# Designing a minibinder against Acidithrix FliS

The target is the flagellar protein FliS from Acidithrix.

Target sequence: MYSKPNDYVKDAILTASPTQRLLMFLDRLEIDMKRAEMGFNDGNVQSRNDALIHAQEIVLHLRDSLRPDIWDGAIQLASVYGFIYSELVYANIRADRKRFDVANNLILQIITAWRGAAMQIQEEGASIGVA

Starting minibinder: KLSKKVAKILIKGLIKALITLIEYWIEEGDEESKEKAKKAKGLGENLIEEIDKSDDDDEELEELVEELEELYEFVKKEYQ

Backbone model:
């Protein structure tokens, strides 16, 4: 079973700049992690599972979108994304709240960094476009 | 290439993520592993302070990347 965005969200993603698309994925990832946390808190296995699977998909997309040719650190971040993906899988399968909490903390730090980077890119120029 | 300012923001975030992994390891490790992890955490914290104190025009990104790699290899080794 896959989840799909509604038509308005899909259209916004397709017409957004690369930086805007990154921020949309990060916003969604943050929502997924909050929903997964509620699923752990409430004992709702289906809600936890659905949220974590969607979060895993976003984490893989973020990893696969990294450009090692444009910044030094992308390879190391890709490895951190791999670790996060693995922790989300096992957190879900094993109902392991500690693994979830570690992954969530890492995700929030990475989201903060990307949001800061996006702000700095915007300040540096009128164009947010990519090469 | 991303600007030096953008790269520093991302590298700082990555260092914070590595520190989070190290803190988790400190709670789970034996006494010898805890001492190694505390030293690595201190390295990461010093790197963040260096980034926060630097003027963007004066920072040598190359040296920062080398120190990041050293910290990353420590974390990778301890998790395997």
């Amino acid at each position: 079973m896959y989840s799909k965005p509604n038509d308005y969200v899909k259209d916004a993603i397709l017409t957004a700049s690369p930086t805007q698309r990154l921020l949309m994925f990060l916003d969604r990832l943050e929502i997924d992690m909050k929903r997964a946390e509620m699923g752990f808190n409430d004992g709702n296995v289906q809600s936890r599972n659905d949220a974590l699977i969607h979060a895993q998909e976003i984490v893989l997309h973020l990893r696969d979108s990294l450009r090692p040719d444009i910044w030094d650190g992308a390879i190391q971040l890709a490895s951190v994304y791999g670790f996060i993906y693995s922790e989300l899988v096992y957190a879900n399968i094993r109902a392991d709240r500690k693994r979830f909490d570690v992954a969530n903390n890492l995700i929030l730090q990475i989201i903060t960094a990307w949001r800061g980077a996006a702000m700095q890119i915007q300040e540096e120029g009128a164009s947010i476009g990519v090469a | 290439k991303l600007s030096k300012k953008v790269a520093k923001i991302l590298i700082k975030g990555l260092i914070k993520a590595l520190i989070t992994l190290i803190e988790y390891w400190i709670e789970e490790g034996d006494e010898e592993s805890k001492e190694k992890a505390k030293k690595a955490k201190g390295l990461g914290e010093n790197l963040i302070e260096e980034i926060d104190k630097s003027d963007d025009d004066d920072e040598e990104l190359e040296e920062l990347v080398e120190e990041l790699e050293e910290l990353y290899e420590f974390v990778k080794k301890e998790y395997q």

All structures and binding outcomes here are computed; none has been measured.

## The N-terminal loop and its neighbours

The first step is L2M/L10R/I11V/Y72Q. Binder L2 rests on the target's I70 and W71, and L10 on W71, W114 and A117. I11 grazes target W71 and D72, while Y72 lies against Q76 and hydrogen-bonds to S79. Predicted binding is greatly reduced, and the variant cannot be placed reliably. A charged arginine among nonpolar groups is one plausible cause.

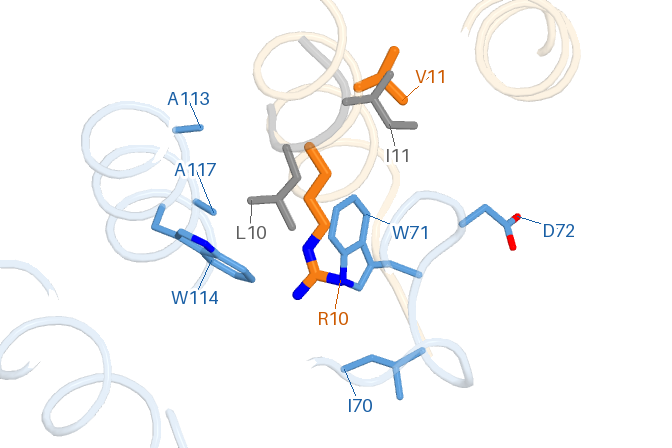
L10R and I11V laid onto the starting pose near target W71, W114 and A117, with old side chains gray, new ones orange and target residues blue. The close-ups each come from a single predicted structure, whose polar contacts are dashed; the description keeps to bonds found in a majority of the models.

Next, K16P/Y72W changes a binder lysine that brushes the target's Q109 and the tyrosine beside Q76 and S79. It scores far below the starting design. W72 keeps a hydrogen bond to S79 and reaches V80 and F83, but binder L14 loses Q76. Proline lacks the backbone NH that a helix needs, so P16 may disturb the first helix.

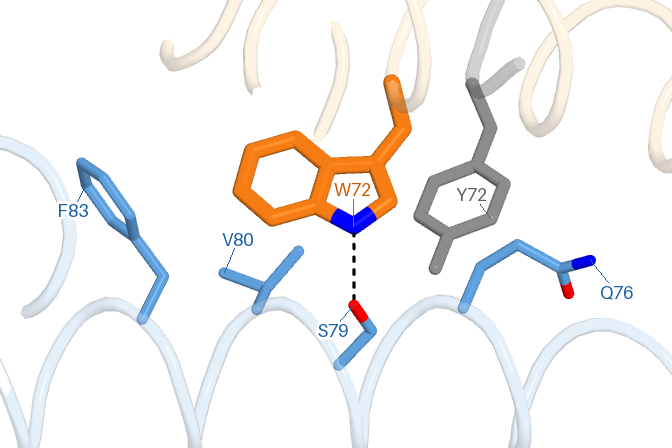
Y72W with target Q76, S79, V80 and F83.

K1Y/L2I/L10V/Y72K alters binder K1, at the fringe of target D69 and I70, along with L2 and L10, which flank W71, and Y72, beside S79. The set is predicted to be very damaging, and no dependable pose emerges. Valine may be too short to fill the space at position 10.

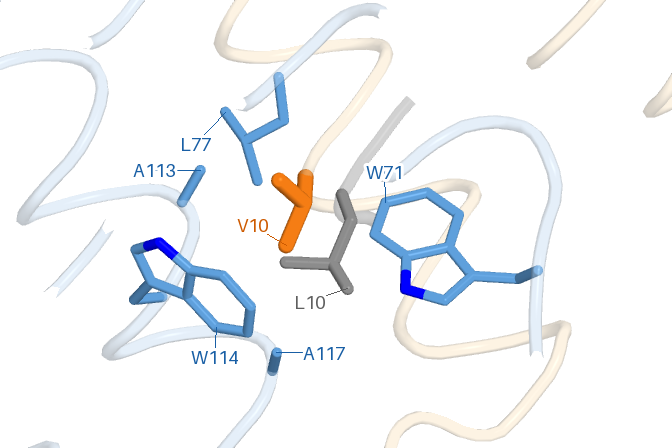
L10V with target W71, W114 and A117.

In L2Q/L10F/G13F/L14A, the two leucines flanking target W71 change together with binder G13, which skims A113, and L14, which covers G73, Q76 and L77. Predicted binding is sharply reduced. F10 adds target L77, and F13 reaches L77, Y81, Q109, I110 and A113. However, Q2 leaves I70 and W71, and A14 hardly meets the target. The added bulk apparently cannot make up for those losses, and may itself crowd the interface.

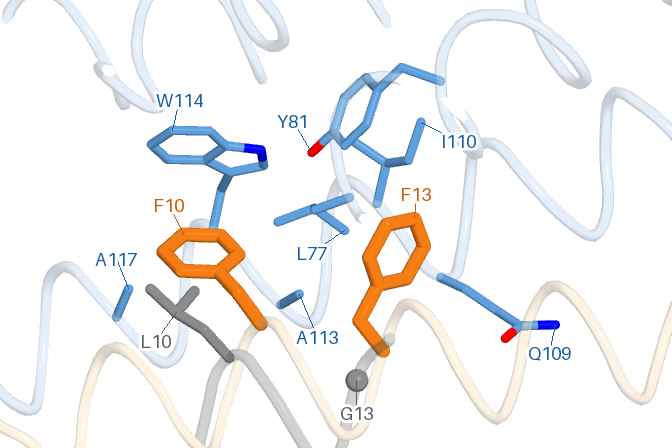
L10F and G13F among target L77, Y81, I110, A113 and W114.

L2Y/I9Q replaces binder L2, whose backbone hydrogen-bonds to the target's I70, and I9, which lies across G116, A117 and Q120. The pair scores far below the starting design. Y2 stays against I70 and W71 but loses the backbone bond, and Q9 retains only G116. Both mutations bring polar groups to largely nonpolar contacts, which may be the cost.

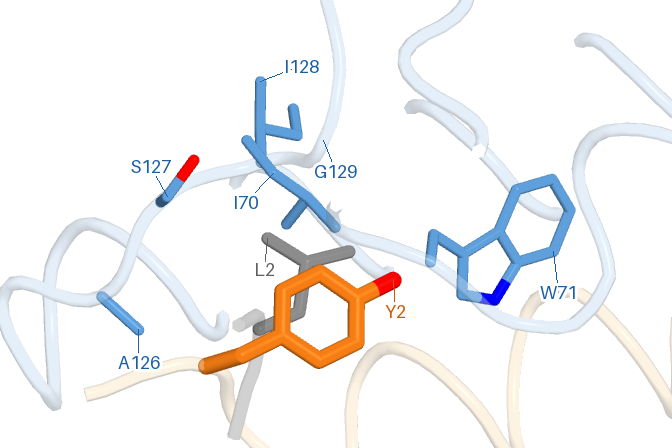
L2Y beside target I70 and W71.

## The middle of the interface

L14Y/L21A enlarges the binder leucine over target G73, Q76 and L77 and shrinks the one against F83 and L106. This is predicted to be severely damaging, leaving the binder's position uncertain. Crowding at 14, a cavity at 21, or both could be responsible.

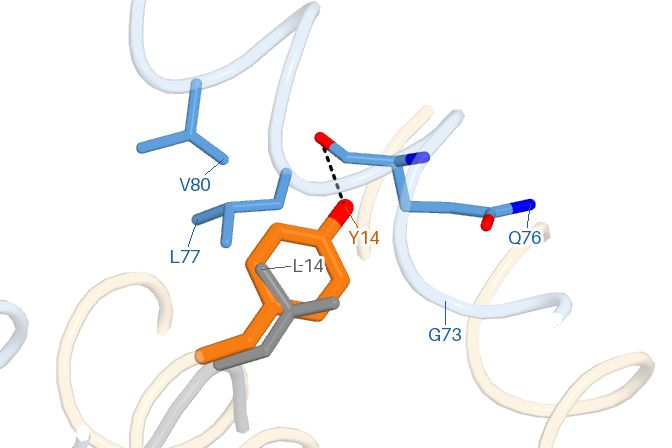
L14Y with target G73, Q76, L77 and V80.

The next step, A7Q/Y72H, changes binder A7, which has no steady target contact, and Y72, which meets Q76 and S79. Predicted binding is improved, and this becomes the best design so far, carrying both mutations forward. Q7 lies against the target's W71 and hydrogen-bonds to the backbone of D72. H72 preserves the tyrosine's contacts, including the bond to S79. Glutamine's extra reach is a likely benefit, though neither mutation is tested alone.

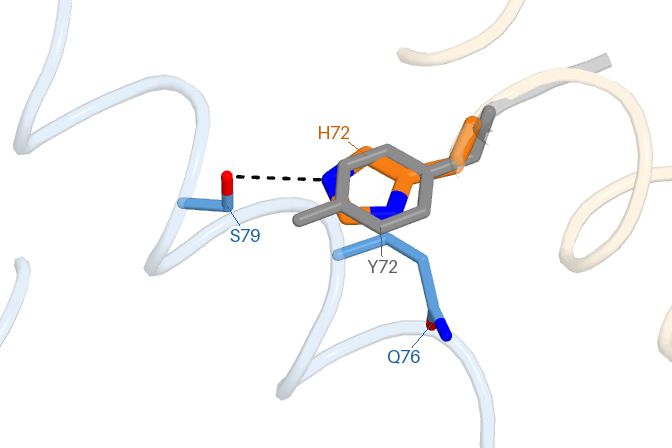
Y72H beside target Q76 and S79.

L2H/L14F puts rings in place of binder L2, on target I70 and W71, and L14, now against Q76, L77 and V80. It scores far below the best design so far. H2 keeps the backbone bond to I70 but loses W71, suggesting that histidine is too polar for this spot. F14 has the same partners as leucine, so any cost there is not evident from its contacts.

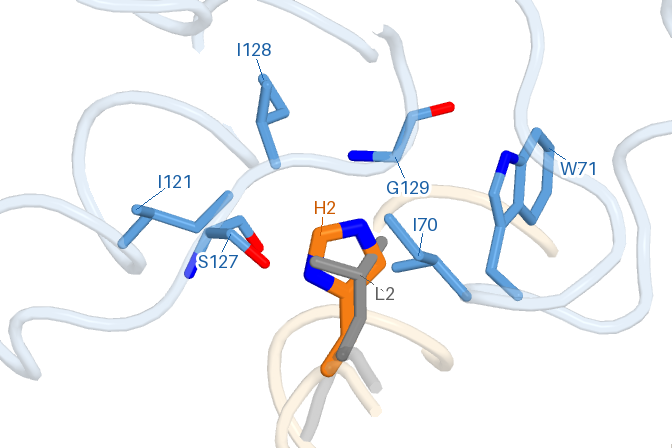
L2H near target I70, W71 and I121.

## Along the target's C-terminal helix

V6R/I9Y/K16N/E69S changes binder V6, against target A117, Q120 and I121, and I9, over G116, A117 and Q120. K16 and E69 only graze target Q109 and Q76, respectively. Predicted binding is heavily reduced. R6 and Y9 keep their predecessors' partners, and R6 adds a salt bridge to E124, while binder Q7 loses its bond to D72. The contacts do not explain so large a drop, but the larger side chains may fit poorly.

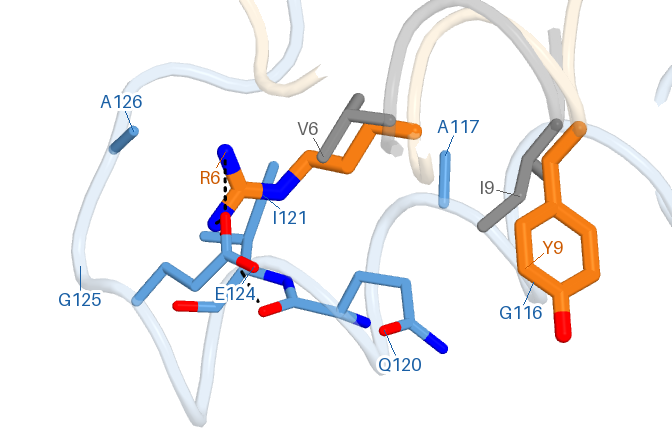
V6R and I9Y along target G116, A117, Q120, I121 and E124.

With L10T/E69D, the binder gives up its leucine against target W71, W114 and A117 and shortens the glutamate near Q76. The step is predicted to be damaging. T10 hydrogen-bonds to W71 and D69 to Q76, and binder L68 also meets Q76, but position 10 no longer reaches A117. Hydrogen bonds must compete with water, and these probably do not repay the lost nonpolar contact.

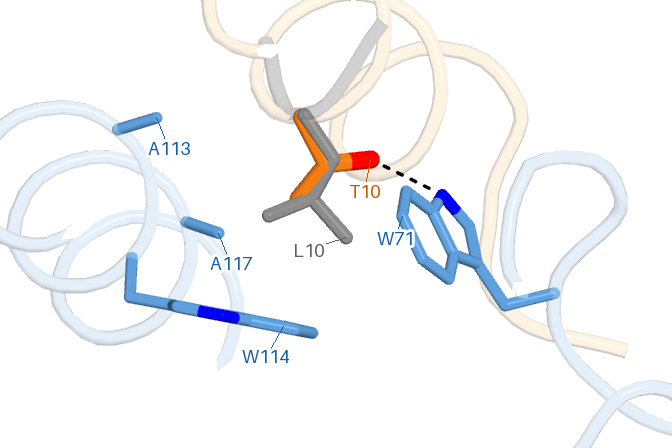
L10T with target W71, W114 and A117.

## The helix around Q109 and the contact with S79

A17V/H72F alters binder A17, whose backbone hydrogen-bonds to the target's Q109, and H72, which bonds to S79. Predicted binding is essentially unchanged, and the mutations are not kept. V17 retains its bond and adds I110, and binder Y24 gains a bond to N105. F72 still lies against Q76 and S79 but cannot form the side-chain hydrogen bond. Either these differences are minor or they cancel.

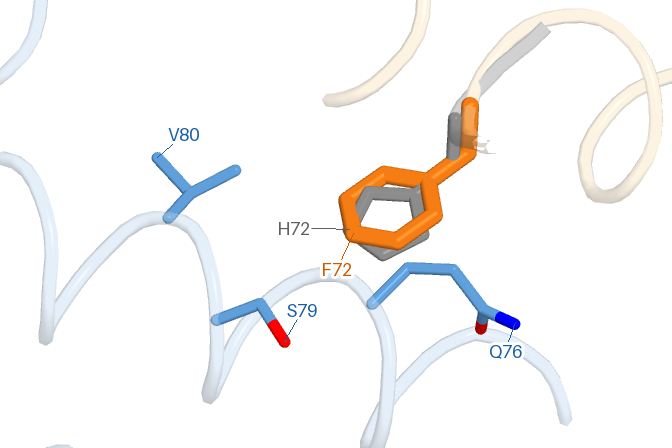
H72F near target Q76, S79 and V80.

## Beside A117 and I121

V6Q/G13M lengthens binder V6, on target A117, Q120 and I121, and gives a side chain to G13, next to A113. It scores far below the best design so far. Q6 holds only I121, while M13 reaches L77, Q109, I110 and A113. Nearby, binder L2 no longer rests on I70, I9 shifts from G116 to A113, and L10 and L14 pick up A113 and W71, respectively. As with F13, filling this gap may push the helix out of its seat.

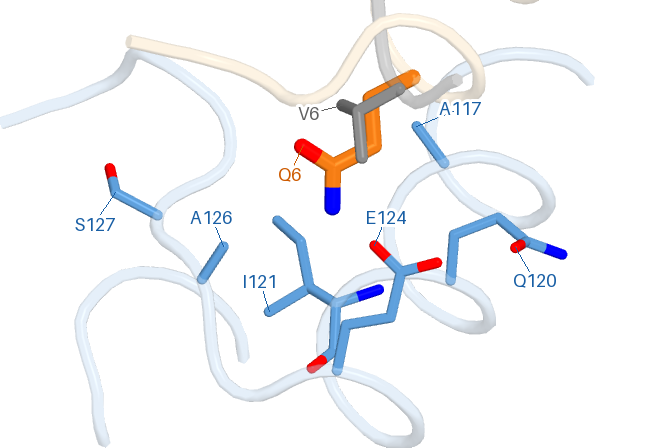
V6Q with target A117, Q120 and I121.

V6M/T20N replaces the same valine and binder T20, which lies on target N105 and L106 and hydrogen-bonds to Q109. Predicted binding is much reduced. M6 keeps Q120 and I121 but not A117. N20 only skims N105 and Q109, and binder A17 loses its bond to Q109. Asparagine has no methyl group, so the lost nonpolar contact with L106 is a likely contributor.

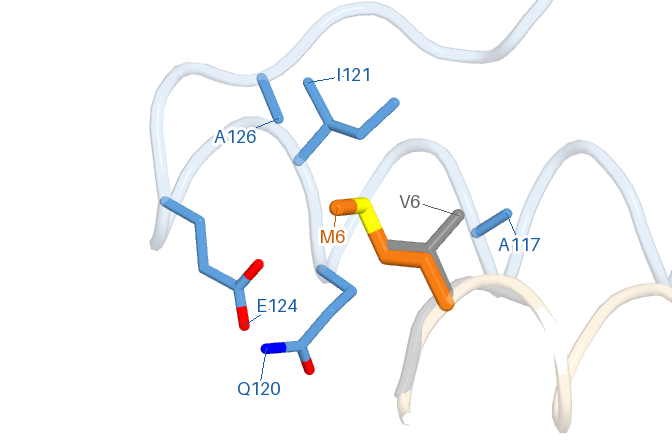
V6M with target A117, Q120 and I121.

V6I/I9F enlarges the two binder residues that straddle the target's A117 and Q120, keeping both nonpolar. The pair scores below the best design so far. I6 trades A117 for E124, and F9 trades Q120 for A113, while binder W25 and L68 gain F83 and Q76, respectively. Small target residues such as G116 and A117 let helices approach closely, so extra bulk may spoil the fit.

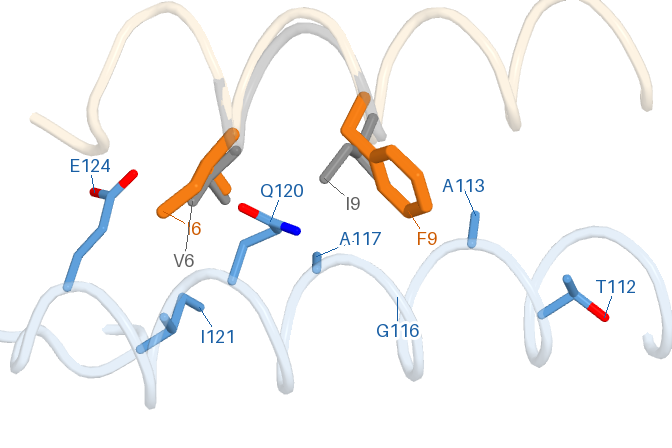
V6I and I9F along target A113, G116, A117, Q120 and E124.

## The two ends of the interface

The next step is L2F/T20L/E69K/E78L. Binder L2 sits on target I70 and W71, and T20 meets N105, L106 and Q109. E69 grazes Q76, and E78 has no steady target contact. The combination is predicted to be advantageous and becomes the best design so far, with all four mutations carried forward.

F2 keeps the backbone bond to I70 and extends its reach to W114 and I121. L20 stays on N105 and L106, and binder K16 settles against Q109, although the hydrogen bonds from positions 17 and 20 to Q109 disappear. K69 remains peripheral, and L78 makes no lasting contact. A phenyl ring, lacking the polar groups of tyrosine or histidine, plausibly suits this nonpolar cluster, but the gain belongs to the whole set.

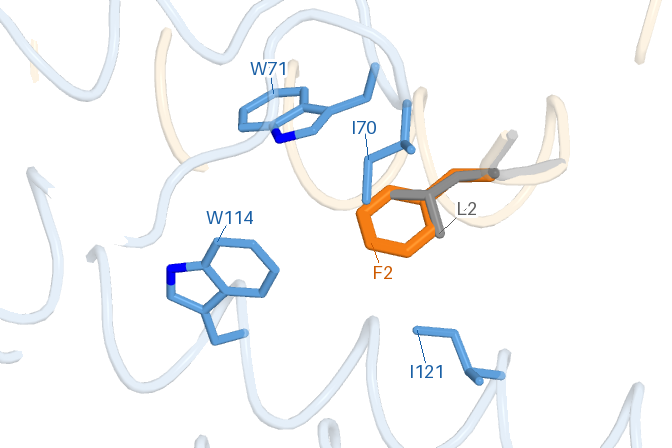
L2F among target I70, W71, W114 and I121.

V6I/L14Y/L21F/K76L changes binder V6, on target Q120 and I121; L14, on Q76, L77 and V80; L21, on F83 and L106; and K76, at the edge of S79. Predicted binding is greatly reduced. I6 adds E124, and Y14 and L76 keep the same neighbours. Binder F21 and L20 both lose L106, however, and H72 no longer lies snugly against S79. The larger side chains may be holding the binder away from the target.

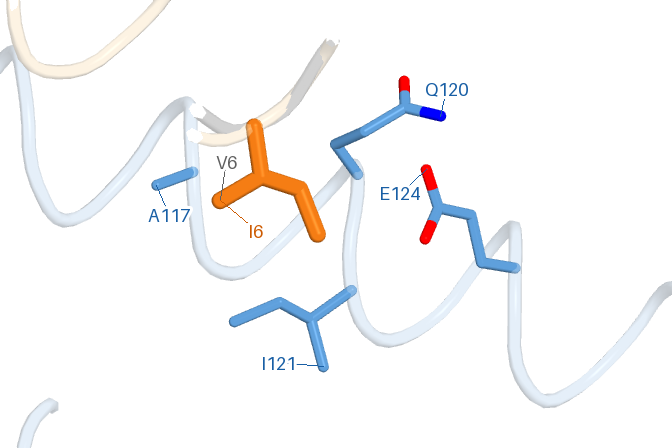
V6I with target A117, Q120, I121 and E124.

## Around D72, S79 and F83

V65Q/H72F changes the binder valine against the target's D72 and the histidine bonded to S79. It is predicted to be tolerated, with no clear gain, and is not kept. Q65 still contacts D72, and F72 stays on Q76 and S79. The hydrogen bond to S79 and the one from binder Q7 to D72 are both lost, suggesting that neither is essential.

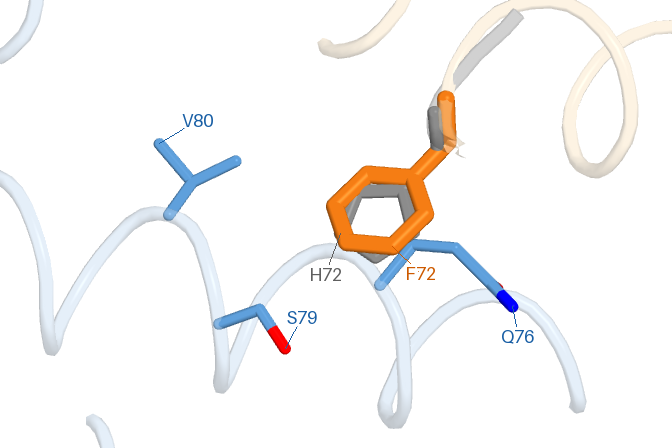
H72F with target Q76, S79 and V80.

K1A/L18I/L20S/L21F alters binder K1, resting on target I70; L18, brushing V80; L20, on N105 and L106; and L21, on F83 and L106. It scores below the best design so far. A1 and S20 make only glancing contacts, I18 makes no steady one, and F21 exchanges L106 for V102. Binder A17 replaces K16 against Q109, L68 gains Q76, and H72 loses its bond to S79. Uncovering L106 is again a plausible cause.

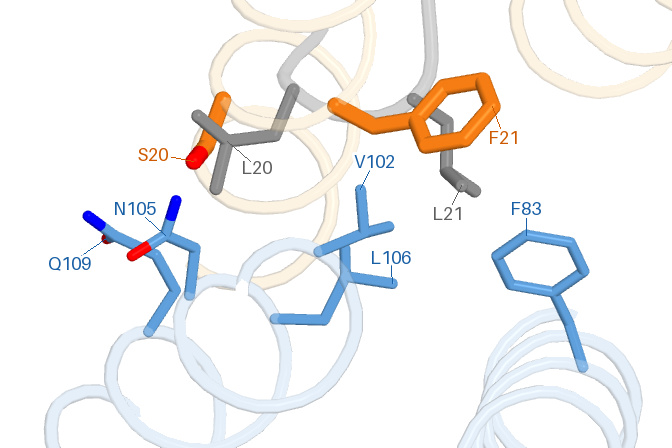
L21F and L20S near target F83, V102, N105, L106 and Q109.

## What the target asks of a binder

The best design overall is L2F/A7Q/T20L/E69K/Y72H/E78L. It scores far above the starting design, and its interface is predicted with confidence.

Final minibinder: KFSKKVQKILIKGLIKALILLIEYWIEEGDEESKEKAKKAKGLGENLIEEIDKSDDDDEELEELVEELKELHEFVKKLYQ

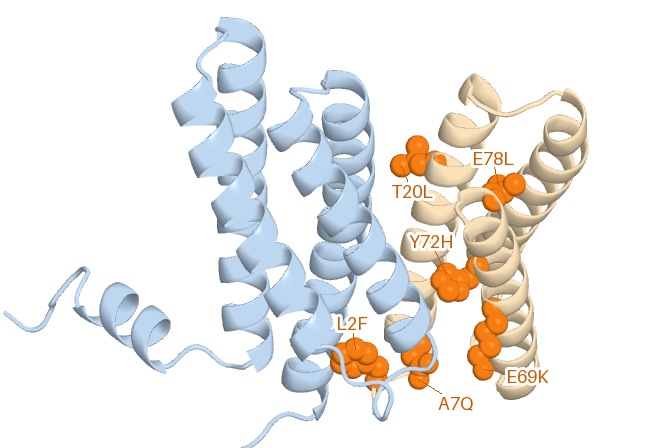
The final complex, with the target pale blue, the binder pale orange and side chains that differ from the start as orange spheres.

Because mutations always come in groups, preferences at single positions are inferences. The predictions favor a closely fitted, mostly nonpolar face on the binder's first helix and the loop before it. F2 and L10 engage the target's W71 and W114, with the backbone of F2 bonded to I70 and Q7 also leaning on W71. Compact V6 and I9 suit the stretch from target G116 to I121, and position 13 does best as glycine. Leucines suit position 14, against target L77 and V80, and positions 20 and 21, which cover L106 and, at 21, F83.

On the binder's third helix, the predictions favor a modest ring at 72, against target Q76 and S79: histidine is retained, and phenylalanine appears tolerated. They argue against polar or shorter side chains at 10, polar ones at 2 and 20, extra bulk at 6, 9, 13, 14 and 21, and proline within the first helix. New hydrogen bonds or salt bridges do not appear worth disturbing that nonpolar fit.